# Minibinder design against a Burkholderia carrier domain-containing protein

The target was a carrier domain-containing protein from Burkholderia.

Target sequence: MSNRNDIKDVQAWLVDACGALGLRIESADSDFFEAGGTSITAVKLLSRVEGHFGEDALTPEALFEQSRLSDIASHIVKHGETRAS

Starting binder sequence: SNNRKEQFQRFIDAAEEIKKKAEDDEESIEERAREIIKRLAEEFDLDEEDQEELLPQMIRKVKRMKR

Here is the predicted structure of the unmutated complex.
């Protein structure tokens, strides 16, 4: 991805990441906790986001407050590191 | 709203509690994290595997927090 500010790319990334963690997510409209996310899964997601989008791209507090994947993606776009392609 | 989200909030609160109570001593942080995770495990019926996954993440979270 040449620009990490593309909301649709971040949403797709999140859907894939949550699927890898064992959640059944059909779209970015899903809520992380309603889809079966737990404290363990949340910690793992935060680690993956940090590794891919930067240290401050998502915080536990933000995930708690805005747990719909589309909202999480918007947060990442606003706070993630912009990488040159 | 649901218990899973409330449990995650307890994890967030626990890290802050450890940071306030543990001075700059890493052994104090680890000891307090073990105590809190044991209490969370009793409250939320977490098994040993869950506790082993949470412990290092709790310690990491506390170490990265700003005062």

All structures were computed rather than measured, and each outcome reflects how a structure prediction model scored the interface.

## E53N

The mutation E53N, in binder helix 3, weakened predicted binding. The glutamate had rested against target I40 and formed a salt bridge with target K44. Asparagine is shorter and uncharged, so it may have been unable to keep either interaction, but the candidate could not be placed reliably on the target and its contacts remained unknown. The starting design stayed as the current lead.

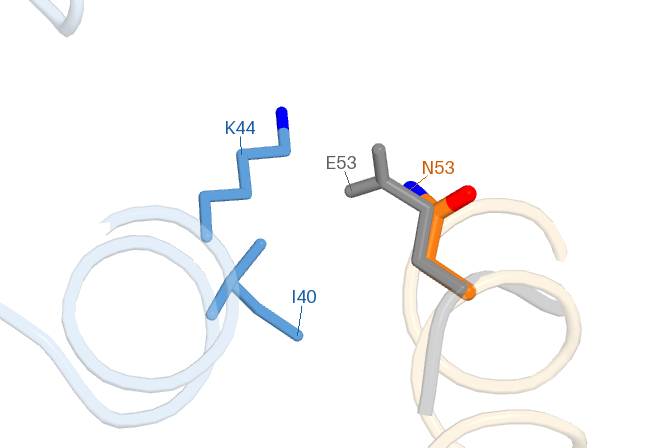
E53N with the candidate laid onto the earlier design's pose, showing the old side chain in gray, the new one in orange, and target I40 and K44 in blue. Only one of the repeated predictions is pictured each time, with dashes for its possible hydrogen bonds; the description keeps to bonds found in a majority of the models.

## F8A

F8A, in binder helix 1, was predicted to be deleterious. The phenylalanine had sat among target F33, S39, A42, P60, L63 and F64, with its backbone hydrogen-bonded to S39. No dependable binding mode emerged for the alanine candidate, and it was dropped. A methyl group probably left too much of this largely hydrophobic pocket empty.

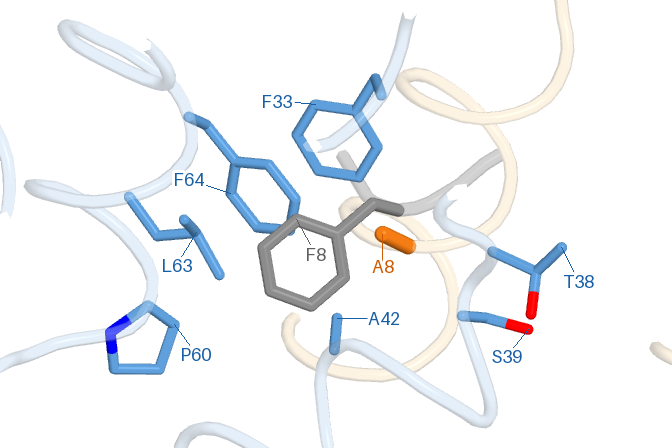
F8A with target F33, T38, S39, A42, P60, L63 and F64.

## K61Y

Predicted binding was stronger with K61Y in binder helix 3. Both lysine and tyrosine lay against target P60, but a flat aromatic ring plausibly covered the proline better than a flexible, charged chain. Binder L54 also gained contact with target V43, so some of the benefit may have arisen elsewhere along the helix. This candidate became the current lead.

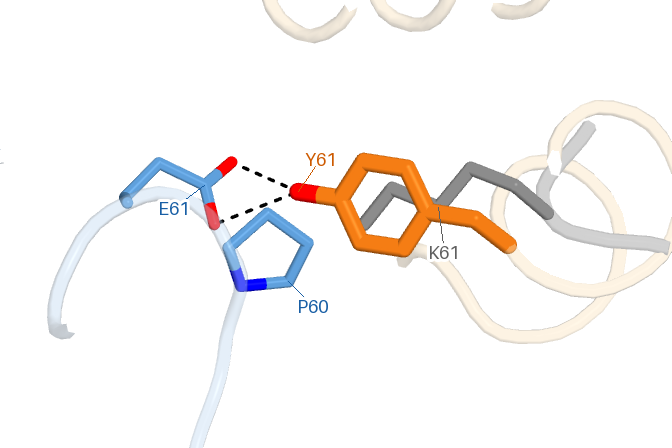
K61Y beside target P60 and E61.

## R4G

R4G, near the start of binder helix 1, was expected to enhance affinity. The arginine had hydrogen-bonded to the backbone of target F33 and G37 and lain along the G36 to T38 loop, whereas glycine only grazed this region. Binder Q7 gained a hydrogen bond to the backbone of target S39, while the backbone of binder F8 lost its bond to that serine. Removing the bulky side chain may have let the helix settle more favorably. The mutation was carried forward alongside K61Y.

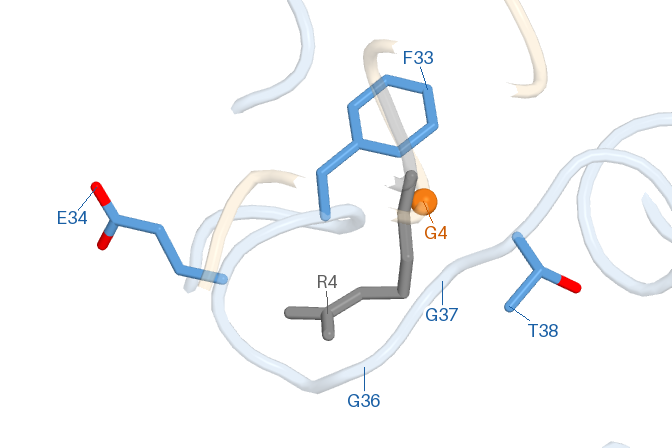
R4G with target F33, E34, G36, G37 and T38.

## D50E

Lengthening an acidic side chain in binder helix 3 through D50E was predicted to be neutral. Glutamate contacted target I40 as aspartate had, and its extra methylene found no new partner. The current lead kept D50.

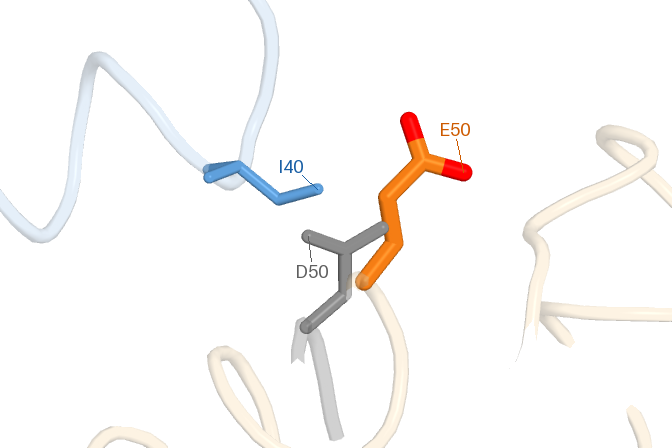
D50E next to target I40.

## D50L

At the same position, D50L was inferior to the current lead by the score and was discarded. Leucine also touched target I40, seemingly a suitable hydrophobic partner, so the contacts did not explain the result. Together with D50E, it suggested that the site preferred an acidic or polar residue, perhaps because it was partly exposed to water.

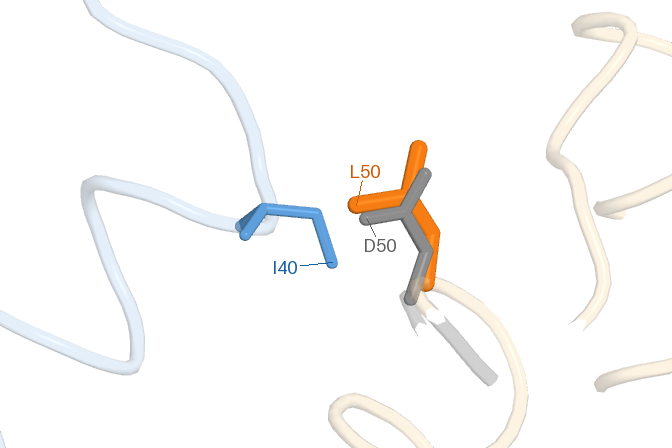
D50L next to target I40.

## R64K

R64K, late in binder helix 3, left predicted binding essentially unchanged. In the current lead, the arginine simply leaned on target E55. Lysine kept that contact, hydrogen-bonded to the E55 backbone and formed a salt bridge with target E50. These additions brought no clear gain, possibly because surface polar groups trade interactions with water for those with a partner. R64 was retained.

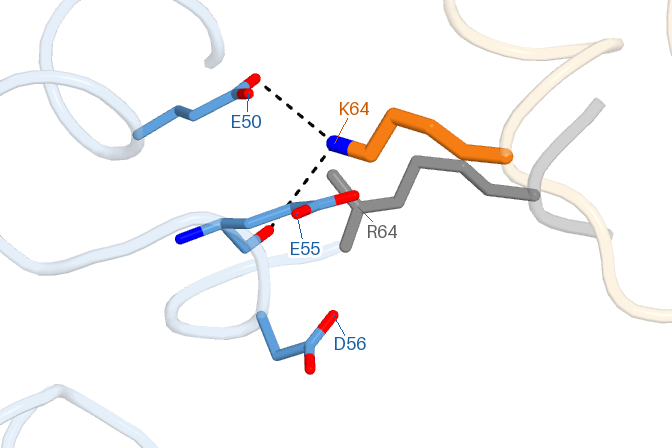
R64K with target E50, E55 and D56.

## Q9T

The helix 1 mutation Q9T was expected to reduce affinity. Binder Q9 had packed against target F64, which the shorter threonine scarcely reached. Poorer coverage of the ring was a likely cause, although threonine's β-branched side chain is also less suited to a helix. The candidate went no further.

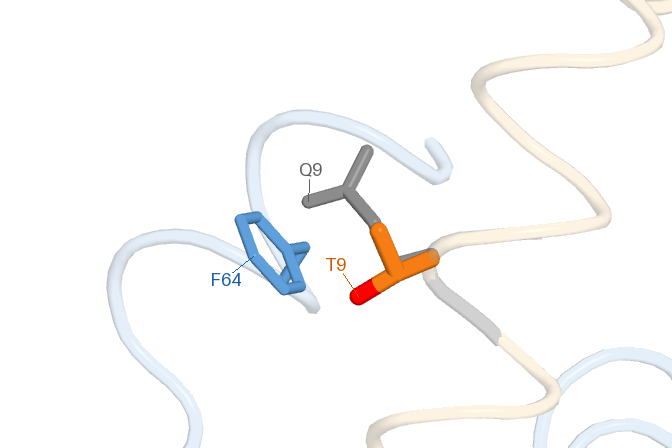
Q9T beside target F64.

## Q57A

Q57A, in binder helix 3, was predicted to be beneficial. Alanine preserved the contact that glutamine had made with target V43, and a small nonpolar group presumably suited the valine better than a long chain ending in an amide. The gain came even though binder E53 lost its salt bridge with target K44. The current lead became R4G+Q57A+K61Y.

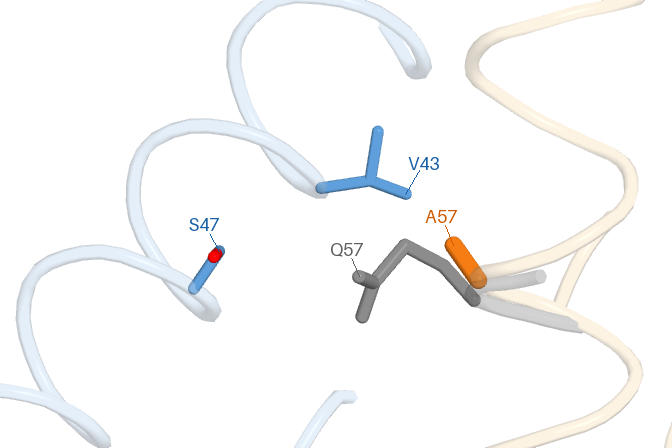
Q57A with target V43 and S47.

## E16Q

The candidate carrying E16Q in helix 1 scored about level with the current lead. Binder E16 had been close to target E61, a potentially repulsive pairing, and the neutral glutamine made only glancing contact there. The repulsion apparently cost little, and the mutation was not adopted.

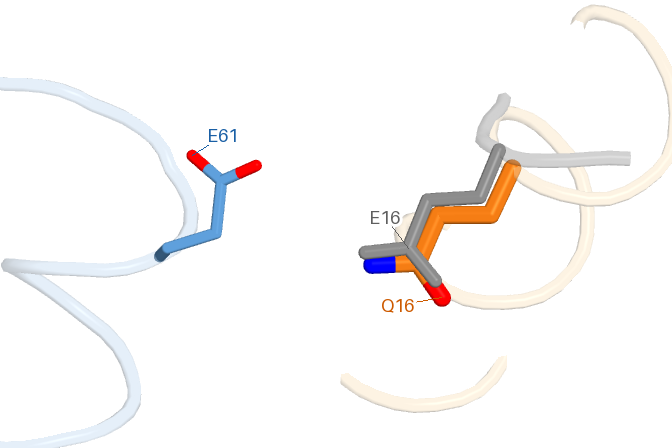
E16Q near target E61.

## L54W

With L54W in binder helix 3, predicted binding was weaker. Leucine had fitted against target S39, I40 and V43. Tryptophan still contacted S39 and I40 and added a hydrogen bond to S39, but it lost V43. Binder Q7 also lost its packing against S39 and its hydrogen bond to that residue's backbone, suggesting that the large indole crowded a neighbor. L54 stayed in place.

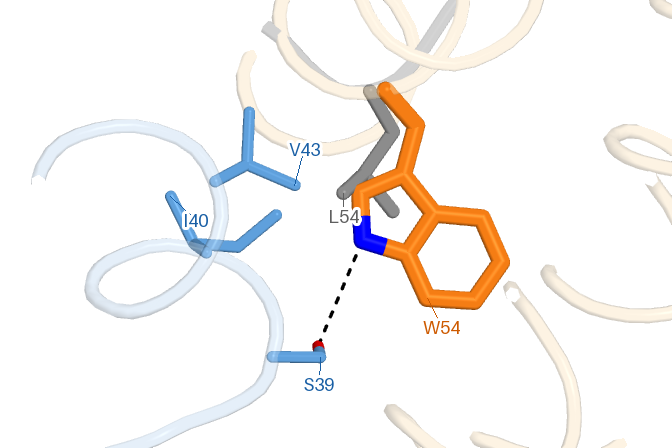
L54W with target S39, I40 and V43.

## I12L

I12L, in binder helix 1, had no appreciable effect on predicted affinity. Isoleucine had touched target P60, E61 and F64, of which leucine kept P60 and F64. Binder F8 also lost contact with target L46. Either aliphatic isomer seemed adequate to cover the proline and phenylalanine, and the current lead retained I12.

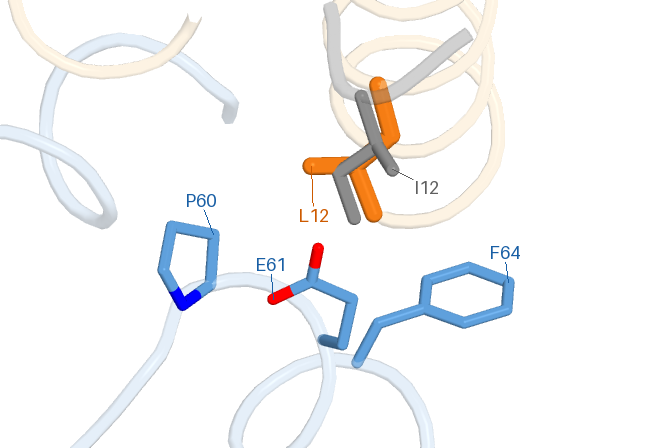
I12L with target P60, E61 and F64.

## K5W

By the score, K5W in binder helix 1 was inferior. Lysine had lain across target F33 and F64 while hydrogen-bonding to the F64 backbone. Tryptophan contacted both residues but made no such bond, and binder F8 no longer reached target L46. A larger aromatic surface apparently could not replace the polar interaction, and the candidate was set aside.

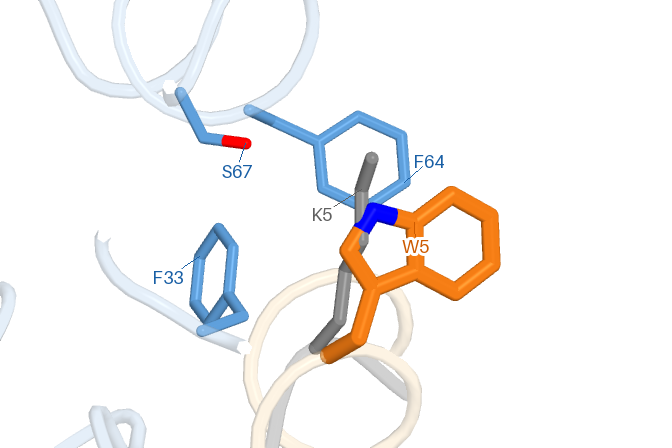
K5W with target F33, F64 and S67.

## R60W

R60W, in binder helix 3, made predicted binding far weaker. The arginine's salt bridge with target E50 gave way to tryptophan contacts with target V43, L46 and S47.

Other contacts changed across the interface. Binder F8 lost target L46, binder I12 lost target F64, binder E53 moved from target K44 to I40, and binder F11 picked up target S39. The indole may have wedged the binder into a poorer fit, though that effect could not be separated from the loss of the charge pair. R60 was kept.

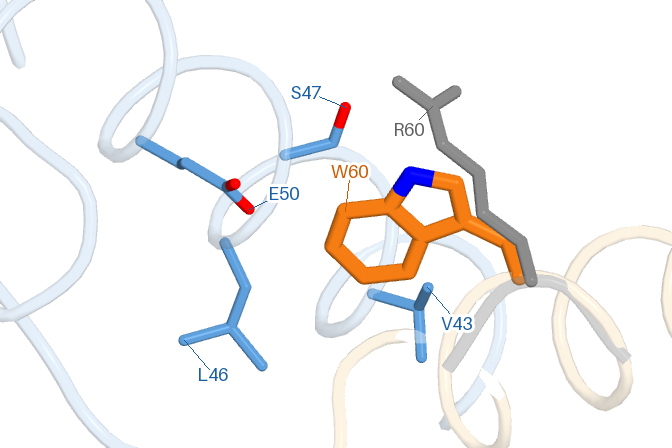
R60W with the old binder laid onto the new pose, showing target V43, L46, S47 and E50.

## L40M

In binder helix 2, L40M was predicted to be neutral. Leucine had made no consistent contact with the target, and methionine merely brushed target S39. The position seemed too peripheral for this conservative exchange to matter, and the current lead was unchanged.

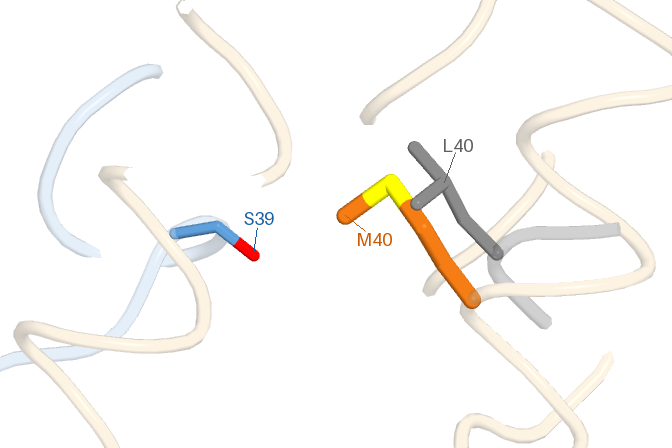
L40M near target S39.

## E53I

E53I, in binder helix 3, was superior by the score and joined the current lead. By this stage the glutamate rested against target K44 without a salt bridge. Isoleucine packed against target I40 instead, plausibly a better match between two nonpolar side chains. The earlier asparagine offered neither a charge nor much hydrophobic surface, which could explain its opposite outcome, although the two mutations were made in different backgrounds.

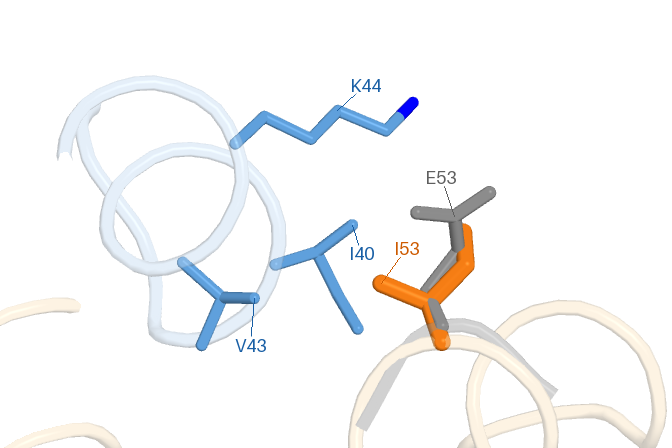
E53I with target I40, V43 and K44.

## K5L

A reduction in affinity was predicted for K5L in binder helix 1, and it was not carried forward. Like tryptophan, leucine maintained contact with target F33 and F64 but lost the hydrogen bond to the F64 backbone. A distant salt bridge between binder R67 and target D56 also disappeared. The backbone bond was the loss common to both K5 mutations, making it the likeliest reason for the preference for lysine.

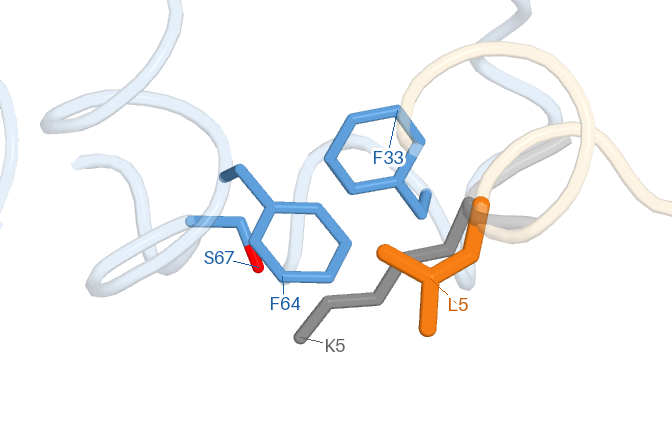
K5L with target F33, F64 and S67.

## R4G+E53I+Q57A+K61Y

The best design combined R4G+E53I+Q57A+K61Y. Its predicted binding was far stronger than that of the starting design, and its interface was modelled with confidence.

Final binder sequence: SNNGKEQFQRFIDAAEEIKKKAEDDEESIEERAREIIKRLAEEFDLDEEDQEILLPAMIRYVKRMKR

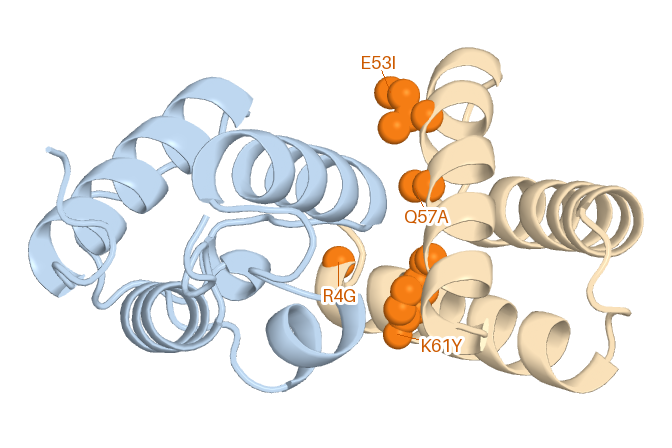
The whole final complex, with the target in pale blue, the binder in pale orange and the side chains that differ from the start as orange spheres.

On binder helix 1, the predictions favored a large hydrophobic anchor at position 8, where phenylalanine sat among target F33, S39, A42, L46, P60, L63 and F64. Around it, they favored a lysine at position 5 that could both pack and bond to the target F64 backbone, glutamine over threonine at position 9, isoleucine or leucine at position 12, and glycine over arginine at position 4. Binder Q7 bonded to target S39 and binder F11 contacted target V43, but neither was mutated.

On binder helix 3, the predictions favored nonpolar surfaces sized to their partners: I53 against target I40, L54 against target S39, I40 and V43, the small A57 against target V43, and the Y61 ring against target P60. Charged residues still had a place, with an acid preferred over leucine at position 50, arginine over tryptophan at position 60, and either arginine or lysine accepted at position 64, facing target E50 and E55.

The predictions argued against tryptophan at binder positions 5, 54 and especially 60, leucine at 5 or 50, asparagine at 53, and removal of the F8 ring. Adding a salt bridge at position 64 or relieving the like-charge pairing at position 16 made little difference. Overall, they favored a close fit over added bulk, with the hydrogen bonds to target S39 and the F64 backbone preserved.